# Side-chain edits to a minibinder against a BolA-like protein

Target, a BolA-like protein from Trebouxiophyceae (possibly one domain of it): MVSEEDVREAIAAHLSDAEVNVTDISNGCSTSYRPGSLPTNRCGTGFEVQVVAQAFEGKRLLERHKLVNAALKDIMPNIHALSITRAWTPQQAAAA

Starting binder, 84 residues: SREELLRLLLGLVQLIRNLIKEIAQGSRQRIEFKIEVGKRSVNVKIKAEEYSQDIRDMMEDVRKEYGKKGVTVNFKVIEIPKSQ

The two are predicted to dock like this:
């Protein structure tokens, strides 16, 4: 089972000096039992993340999200849902 | 392969959801969206309070990136009334 700390550590390992906030959002799961679909919604496997990293400097939003997804590549098979709600440079975070 | 295509399409859907959510949070606007997946295409309907440059940039970047991979991404944006 993937924990919030596992997600944070994976991001930090790939995005040096990143400030990472991770929240398990599985409590709001609405498990979907649609006919003919794979059972894809499982409680305990959904996370929301906010990342502040210097590596985002000069990158557009798509590239920032790709960096976060790449950092989580090794644990992604165990994660059912990942919500990235903030991908900021340190400068952006300081101005907030 | 078909399995690789399905993984690509699933990853694309998740990426689009994440991008739209960050744009909505950053601009403090309500954005509603629906995503429909075809065999080699993804159709996204977006209802946004403000049709911003961030939305336009996201659409251009996603369409270009996945077009290179043989997946057509179609966007339709409808501007909706702003909340008070």
């Amino acid at each position: 089972m993937v924990s919030e700390e596992d997600v944070r550590e994976a991001i930090a390992a790939h995005l040096s000096d990143a400030e990472v906030n991770v929240t398990d959002i599985s409590n709001g799961c609405s498990t979907s039992y649609r006919p003919g679909s794979l059972p894809t919604n499982r409680c305990g496997t959904g996370f929301e993340v906010q990342v502040v990293a210097q590596a985002f400097e000069g990158k557009r939003l798509l590239e920032r999200h790709k960096l976060v997804n790449a950092a989580l590549k090794d644990i992604m098979p165990n994660i059912h849902a990942l919500s990235i709600t903030r991908a900021w440079t340190p400068q952006q975070a300081a101005a907030a | 392969s078909r399995e690789e295509l399905l993984r690509l399409l699933l990853g694309l859907v998740q990426l689009i959801r994440n991008l739209i959510k960050e744009i909505a949070q950053g601009s403090r606007q309500r954005i509603e969206f629906k995503i429909e997946v075809g065999k080699r295409s993804v159709n996204v309907k977006i209802k946004a309070e403000e049709y911003s440059q961030d939305i336009r940039d996201m659409m251009e970047d996603v369409r270009k990136e996945y077009g290179k991979k043989g997946v057509t991404v179609n966007f339709k944006v409808i501007e909706i009334p702003k909340s008070q």

The target site combines a helical face (Leu61, Leu62, His65, Lys66, Asn69), strand residues (Gln50, Leu82 to Ile84, Arg86, Ala87) and the loop residues Arg60 and Thr85. The binder meets it with helices 1 and 2. All structures and outcomes here are computed, with no laboratory measurement. Each variant is made from, and compared with, the template, meaning the best design so far.

## 1. N18Y/D57W

With N18Y/D57W, predicted binding goes down sharply. In the template, binder Asn18 rests against target Ser83 and Ile84, and binder Asp57 forms a salt bridge with target Arg60. The aromatic replacements add bulk and remove that charge. The variant cannot be placed reliably, so neither edit can be singled out.

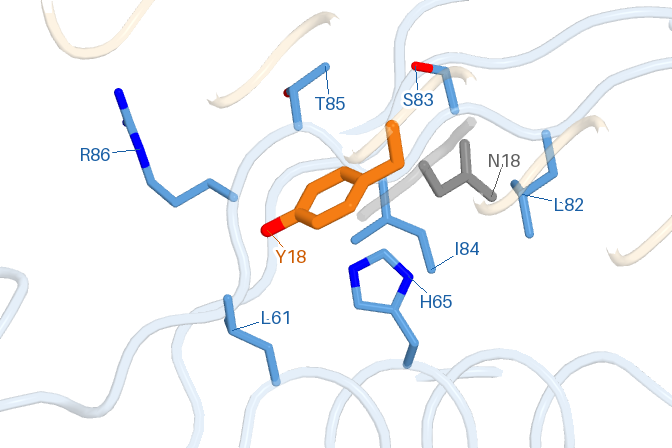
N18Y near target Ser83 and Ile84, with the old side chain gray, the new one orange and target residues blue. Throughout, dashed lines are the polar contacts of just the one model drawn; some don't hold up in repeat predictions, and the text doesn't count them.

## 2. L15Q/L19K

L15Q/L19K against the template: a large predicted advantage to the template. Both helix 1 leucines contact target Leu62 and His65, and binder Leu19 also reaches target Leu61. No dependable complex emerges, plausibly because polar groups are costly to bury against this largely nonpolar patch.

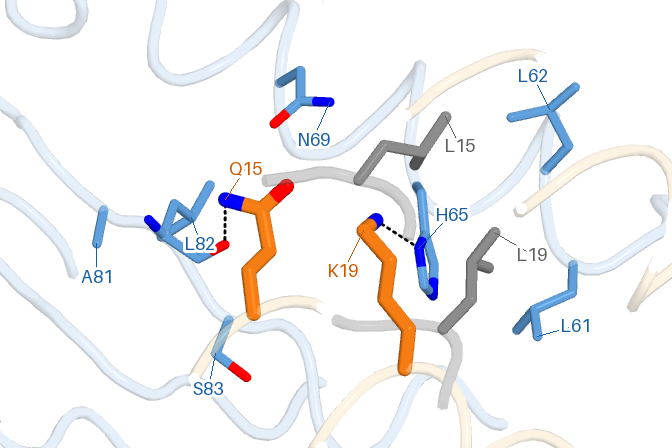
L15Q/L19K near target Leu61, Leu62 and His65.

## 3. N18E/I23R

The model suggests that N18E/I23R leaves affinity far lower than before. Charges replace binder Asn18, beside the target strand, and binder Ile23, which leans on target Leu61. Either could be hard to accommodate, but the variant's placement is too uncertain to tell.

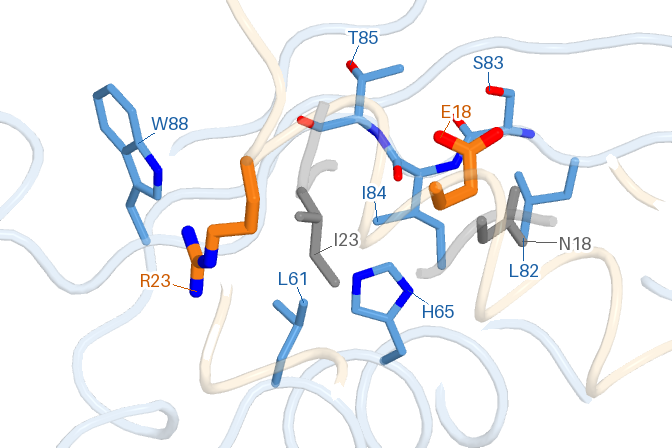
N18E/I23R laid onto the template's pose, near target Leu61, Ser83 and Ile84.

## 4. L19M/K21M

For L19M/K21M, predicted binding improves relative to the template. Binder Met19 keeps the leucine's contacts with target Leu61, Leu62 and His65, while binder Met21 grazes target Ser83 and Thr85, where lysine made no lasting contact. Binder Asp61 and Glu65 gain packing against target Arg60 and Lys66, respectively, though binder Leu15 loses target Leu62. Flexible methionine may fit the patch better, or losing the lysine may help near target Arg86. Both edits enter the template.

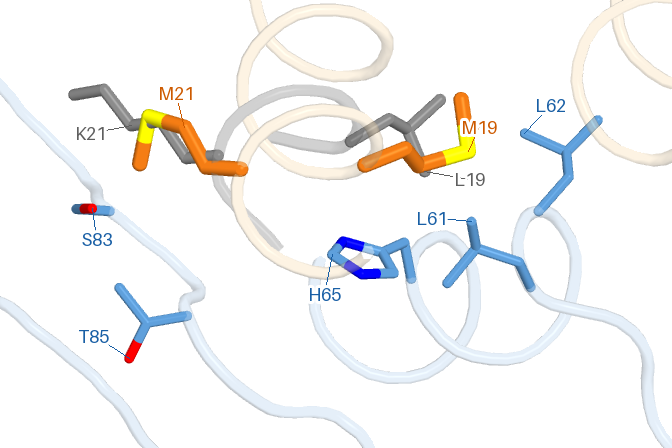
L19M/K21M with target Leu61, Leu62, His65, Ser83 and Thr85.

## 5. L15I/D57N

With L15I/D57N, predicted binding stays about level. Binder Ile15 trades the leucine's packing on target His65 for glancing contact with target Leu62, Lys66 and Asn69. Binder Asn57 still lies against target Arg60, but the salt bridges to it from binder positions 57 and 60 disappear. Those bridges thus seem dispensable here. The template is retained.

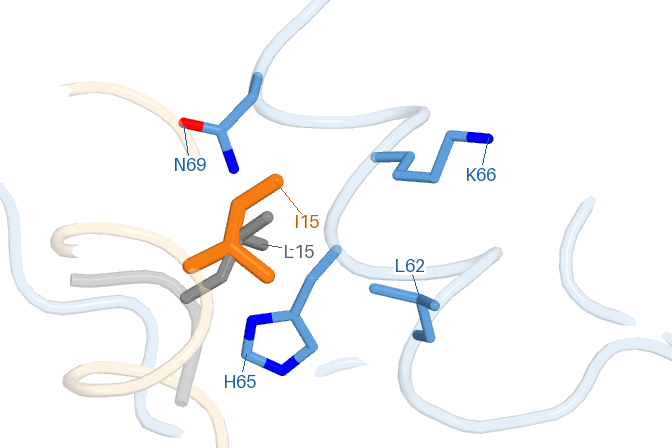
L15I beside target Leu62, His65, Lys66 and Asn69.

## 6. N18V/M19T

N18V/M19T against the template: the prediction strongly favors the template. Valine cannot reproduce the side-chain hydrogen bond that binder Asn18 now makes to the backbone of target Ile84, and threonine is probably too short to cover the target leucines. Both are also β-branched, which suits helices poorly. No reliable binding mode is found.

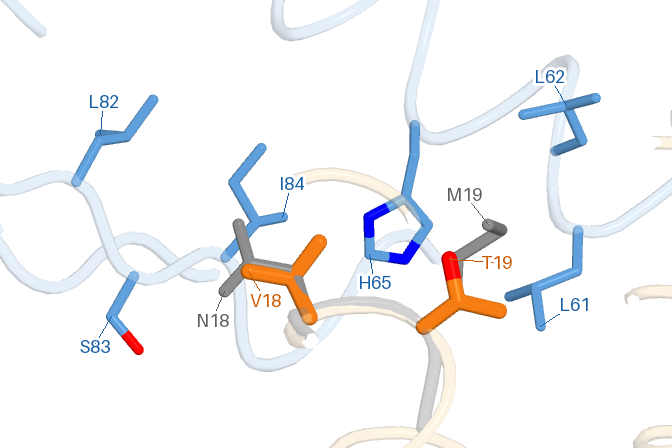
N18V/M19T laid onto the template's pose, near target Leu61, Leu62 and Ile84.

## 7. E22T/E65Q

The model suggests that E22T/E65Q leaves affinity much lower. In the template, binder Glu22 forms a salt bridge with target Arg64 and hydrogen bonds with target His65, Trp88 and the Ala87 backbone. On helix 2, binder Glu65 pairs with target Lys66, though it also lies near target Glu63. Removing both acids from this basic site may be too costly, but the variant's contacts are unresolved.

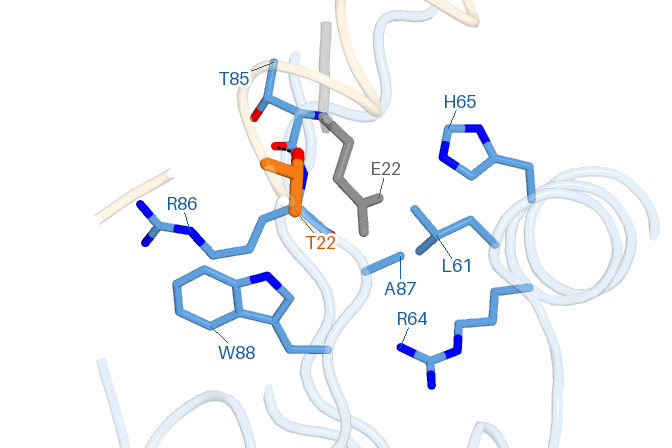
E22T near target Arg64, His65, Ala87 and Trp88.

## 8. M19R/D61Q

For M19R/D61Q, predicted binding deteriorates steeply. Arginine brings a charge to the position covering the target leucines, while glutamine cannot keep the salt bridge from binder Asp61 to target Arg60. Either could explain why the complex is no longer well defined.

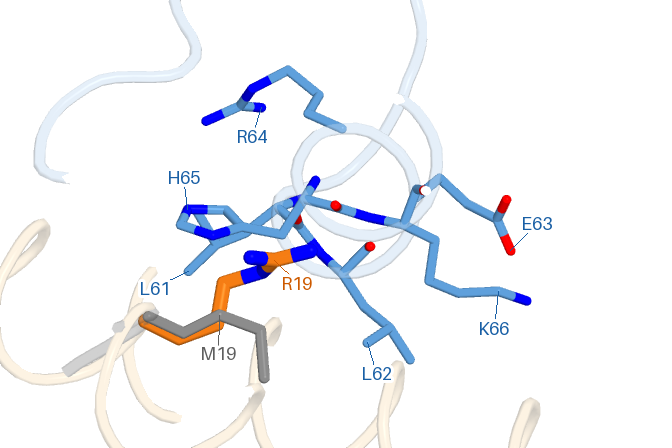
M19R laid onto the template's pose, near target Leu61, Leu62 and His65.

## 9. Q14T/M19F

With Q14T/M19F, predicted binding falls a long way, and the binder's position becomes uncertain. Binder Gln14 only brushes target Leu82, so suspicion falls more on position 19. Phenylalanine is nonpolar, but its rigid ring may not fit where leucine and methionine do.

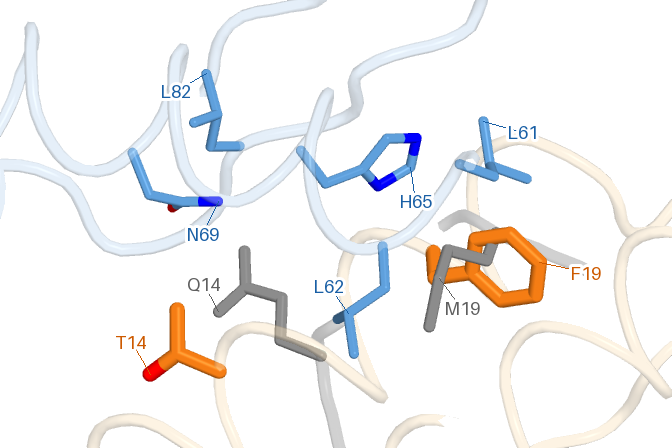
Q14T/M19F near target Leu61, Leu62, His65 and Leu82.

## 10. E22T/Q25E

E22T/Q25E against the template: a large predicted advantage to the variant. Binder Thr22 gives up the glutamate's polar network but stays against target Leu61, Thr85 and Arg86. Binder Glu25 turns a marginal contact into packing on target Thr85 and a salt bridge with target Arg86. Binder Arg17 gains hydrogen bonds to target Ser83 and the Leu82 backbone, and binder Leu15 regains target Leu62, while binder Glu65 loses its packing on target Lys66.

The smaller threonine may let helix 1 settle along the strand. Since variant 7 shares E22T, the effect evidently depends on the accompanying edit. Both edits are carried forward.

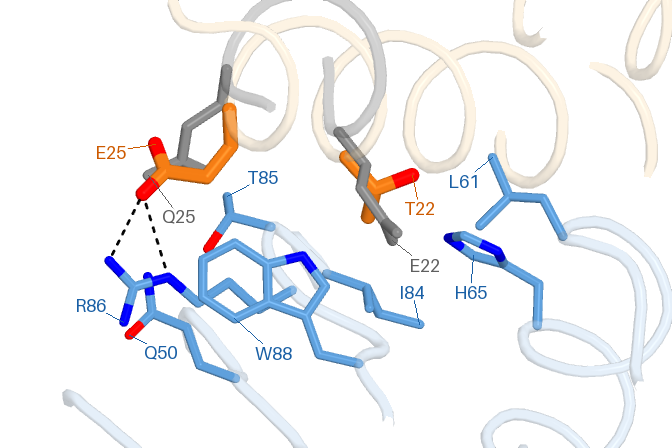
E22T/Q25E with target Leu61, Thr85 and Arg86.

## 11. L15E/R28Y

The model suggests that L15E/R28Y leaves affinity far below the template's, with no trustworthy pose. Binder Arg28, in a loop, scarcely reaches target Ala96, whereas binder Leu15 lies against target Leu62 and His65. Burying a carboxylate at position 15 is the likelier problem, consistent with variant 2.

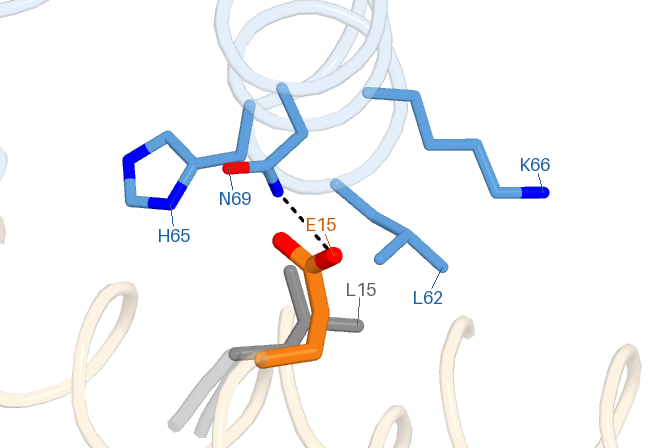
L15E near target Leu62 and His65.

## 12. N18S/E25N

For N18S/E25N, predicted binding deteriorates greatly. Binder Ser18 hydrogen-bonds to target His65, giving up the asparagine's packing on target Ser83 and Ile84 and its bond to the Ile84 backbone. Binder Asn25 keeps target Thr85 but has no salt bridge to target Arg86. Binder Arg17 also loses its bond to target Ser83, and binder Thr22 leaves target Arg86, suggesting a looser hold along the strand.

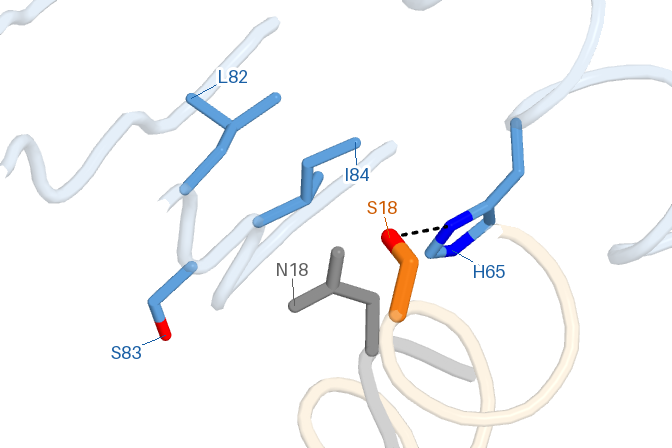
N18S with target His65, Ser83 and Ile84.

## 13. N18Y/M19F

With N18Y/M19F, predicted binding drops heavily. Adjacent rings replace the binder's link to the target Ile84 backbone and its flexible cover over target Leu61 and Leu62. No credible pose results, as in variants 1 and 9, which each contain one of these edits. Crowding is a reasonable explanation.

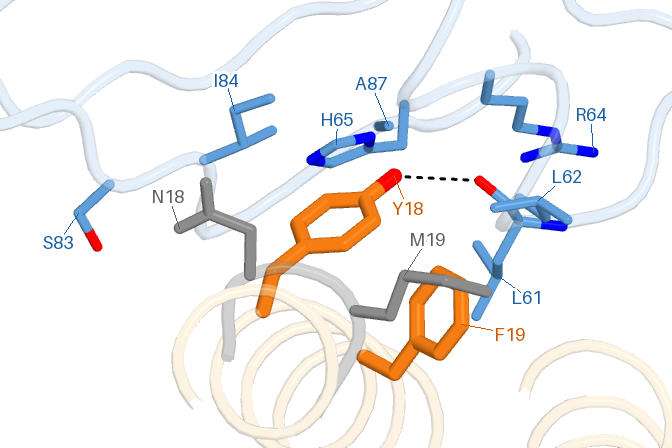
N18Y/M19F near target Leu61, Leu62, Ser83 and Ile84.

## 14. M21L/E25Q

M21L/E25Q against the template: the predicted advantage goes to the variant. Binder Leu21 contacts target Ser83 but lacks the methionine's reach to target Thr85. Binder Gln25, the starting residue restored, keeps target Thr85 without the salt bridge to target Arg86. These losses do not explain the gain, though they indicate that the bridge is not required. The variant becomes the template.

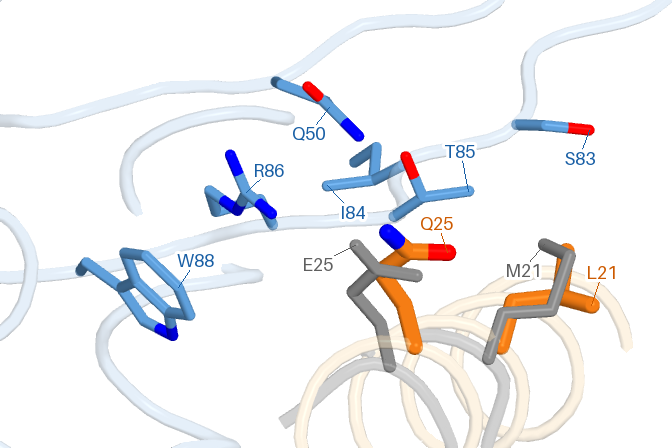
M21L/E25Q with target Ser83, Thr85 and Arg86.

## 15. Q25N/E60D

The model suggests that Q25N/E60D leaves affinity roughly where it was. Binder Asn25 stays against target Thr85 and adds a hydrogen bond to its backbone. Shortening binder Glu60 removes only a faint contact with target Arg60. Asparagine appears tolerated at position 25, which points to N18S as the likelier cause in variant 12. The template stands.

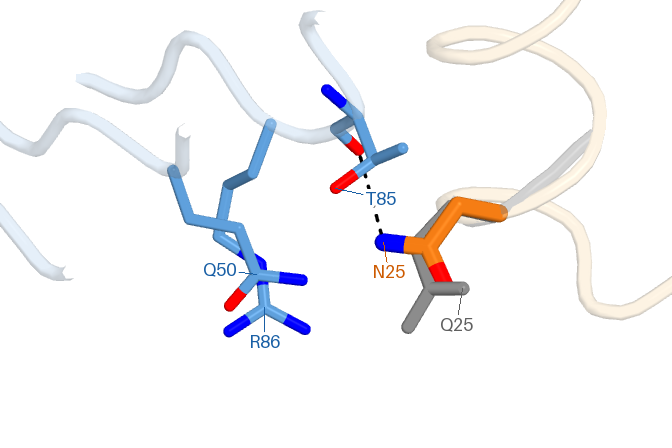
Q25N beside target Thr85 and Arg86.

## 16. R17Y/M19Y

For R17Y/M19Y, predicted binding deteriorates severely. The edits remove binder Arg17, with its hydrogen bonds to target Leu82 and Ser83, and put another ring at position 19, facing the target helix. The variant cannot be positioned with confidence, and either change could be responsible.

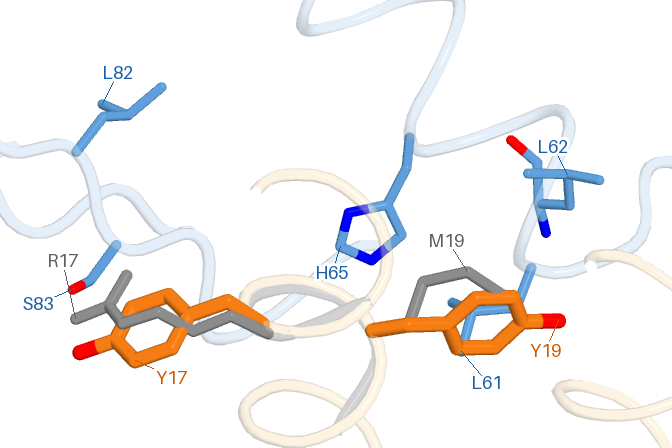
R17Y/M19Y laid onto the template's pose, near target Leu61, Leu62, Leu82 and Ser83.

## The best design

Variant 14 is the best overall, with a confidently modelled interface and far better predicted binding than the start. Its net edits are L19M/K21L/E22T.

Final sequence: SREELLRLLLGLVQLIRNMILTIAQGSRQRIEFKIEVGKRSVNVKIKAEEYSQDIRDMMEDVRKEYGKKGVTVNFKVIEIPKSQ

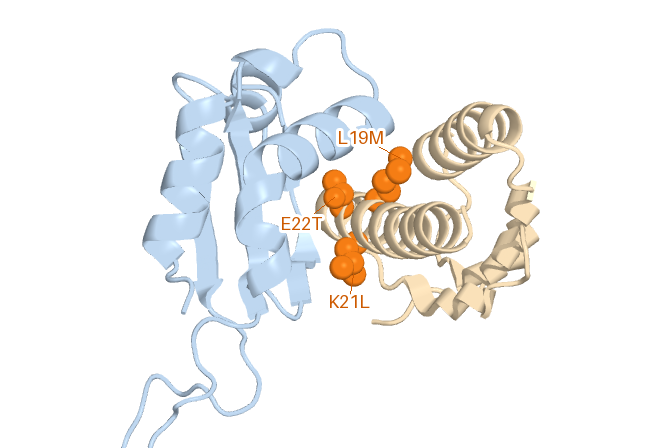
The final complex, target pale blue and binder pale orange, with side chains that differ from the start as orange spheres.

## What the target wants

The predictions favor nonpolar, nonaromatic side chains over target Leu61, Leu62 and His65: leucine or isoleucine at binder position 15, methionine or leucine at 19, and isoleucine at 23. Along the target strand, they favor hydrogen bonds to the backbone, supplied by binder Arg17, Asn18 and Thr22, with binder Leu21 against target Ser83. Binder position 25 accepts glutamine, asparagine or glutamate beside target Thr85.

On helix 2, the favored design pairs binder Asp57 and Asp61 with target Arg60, and binder Glu65 with target Lys66. The charge at position 57 appears optional, whereas the variants neutralizing 61 or 65 fare much worse in the predictions.

The changes to avoid are replacement of binder Asn18, polar or charged residues at binder positions 15, 19 and 23, and aromatic rings at 19. Because every variant carries two edits, these preferences remain inferences about individual positions.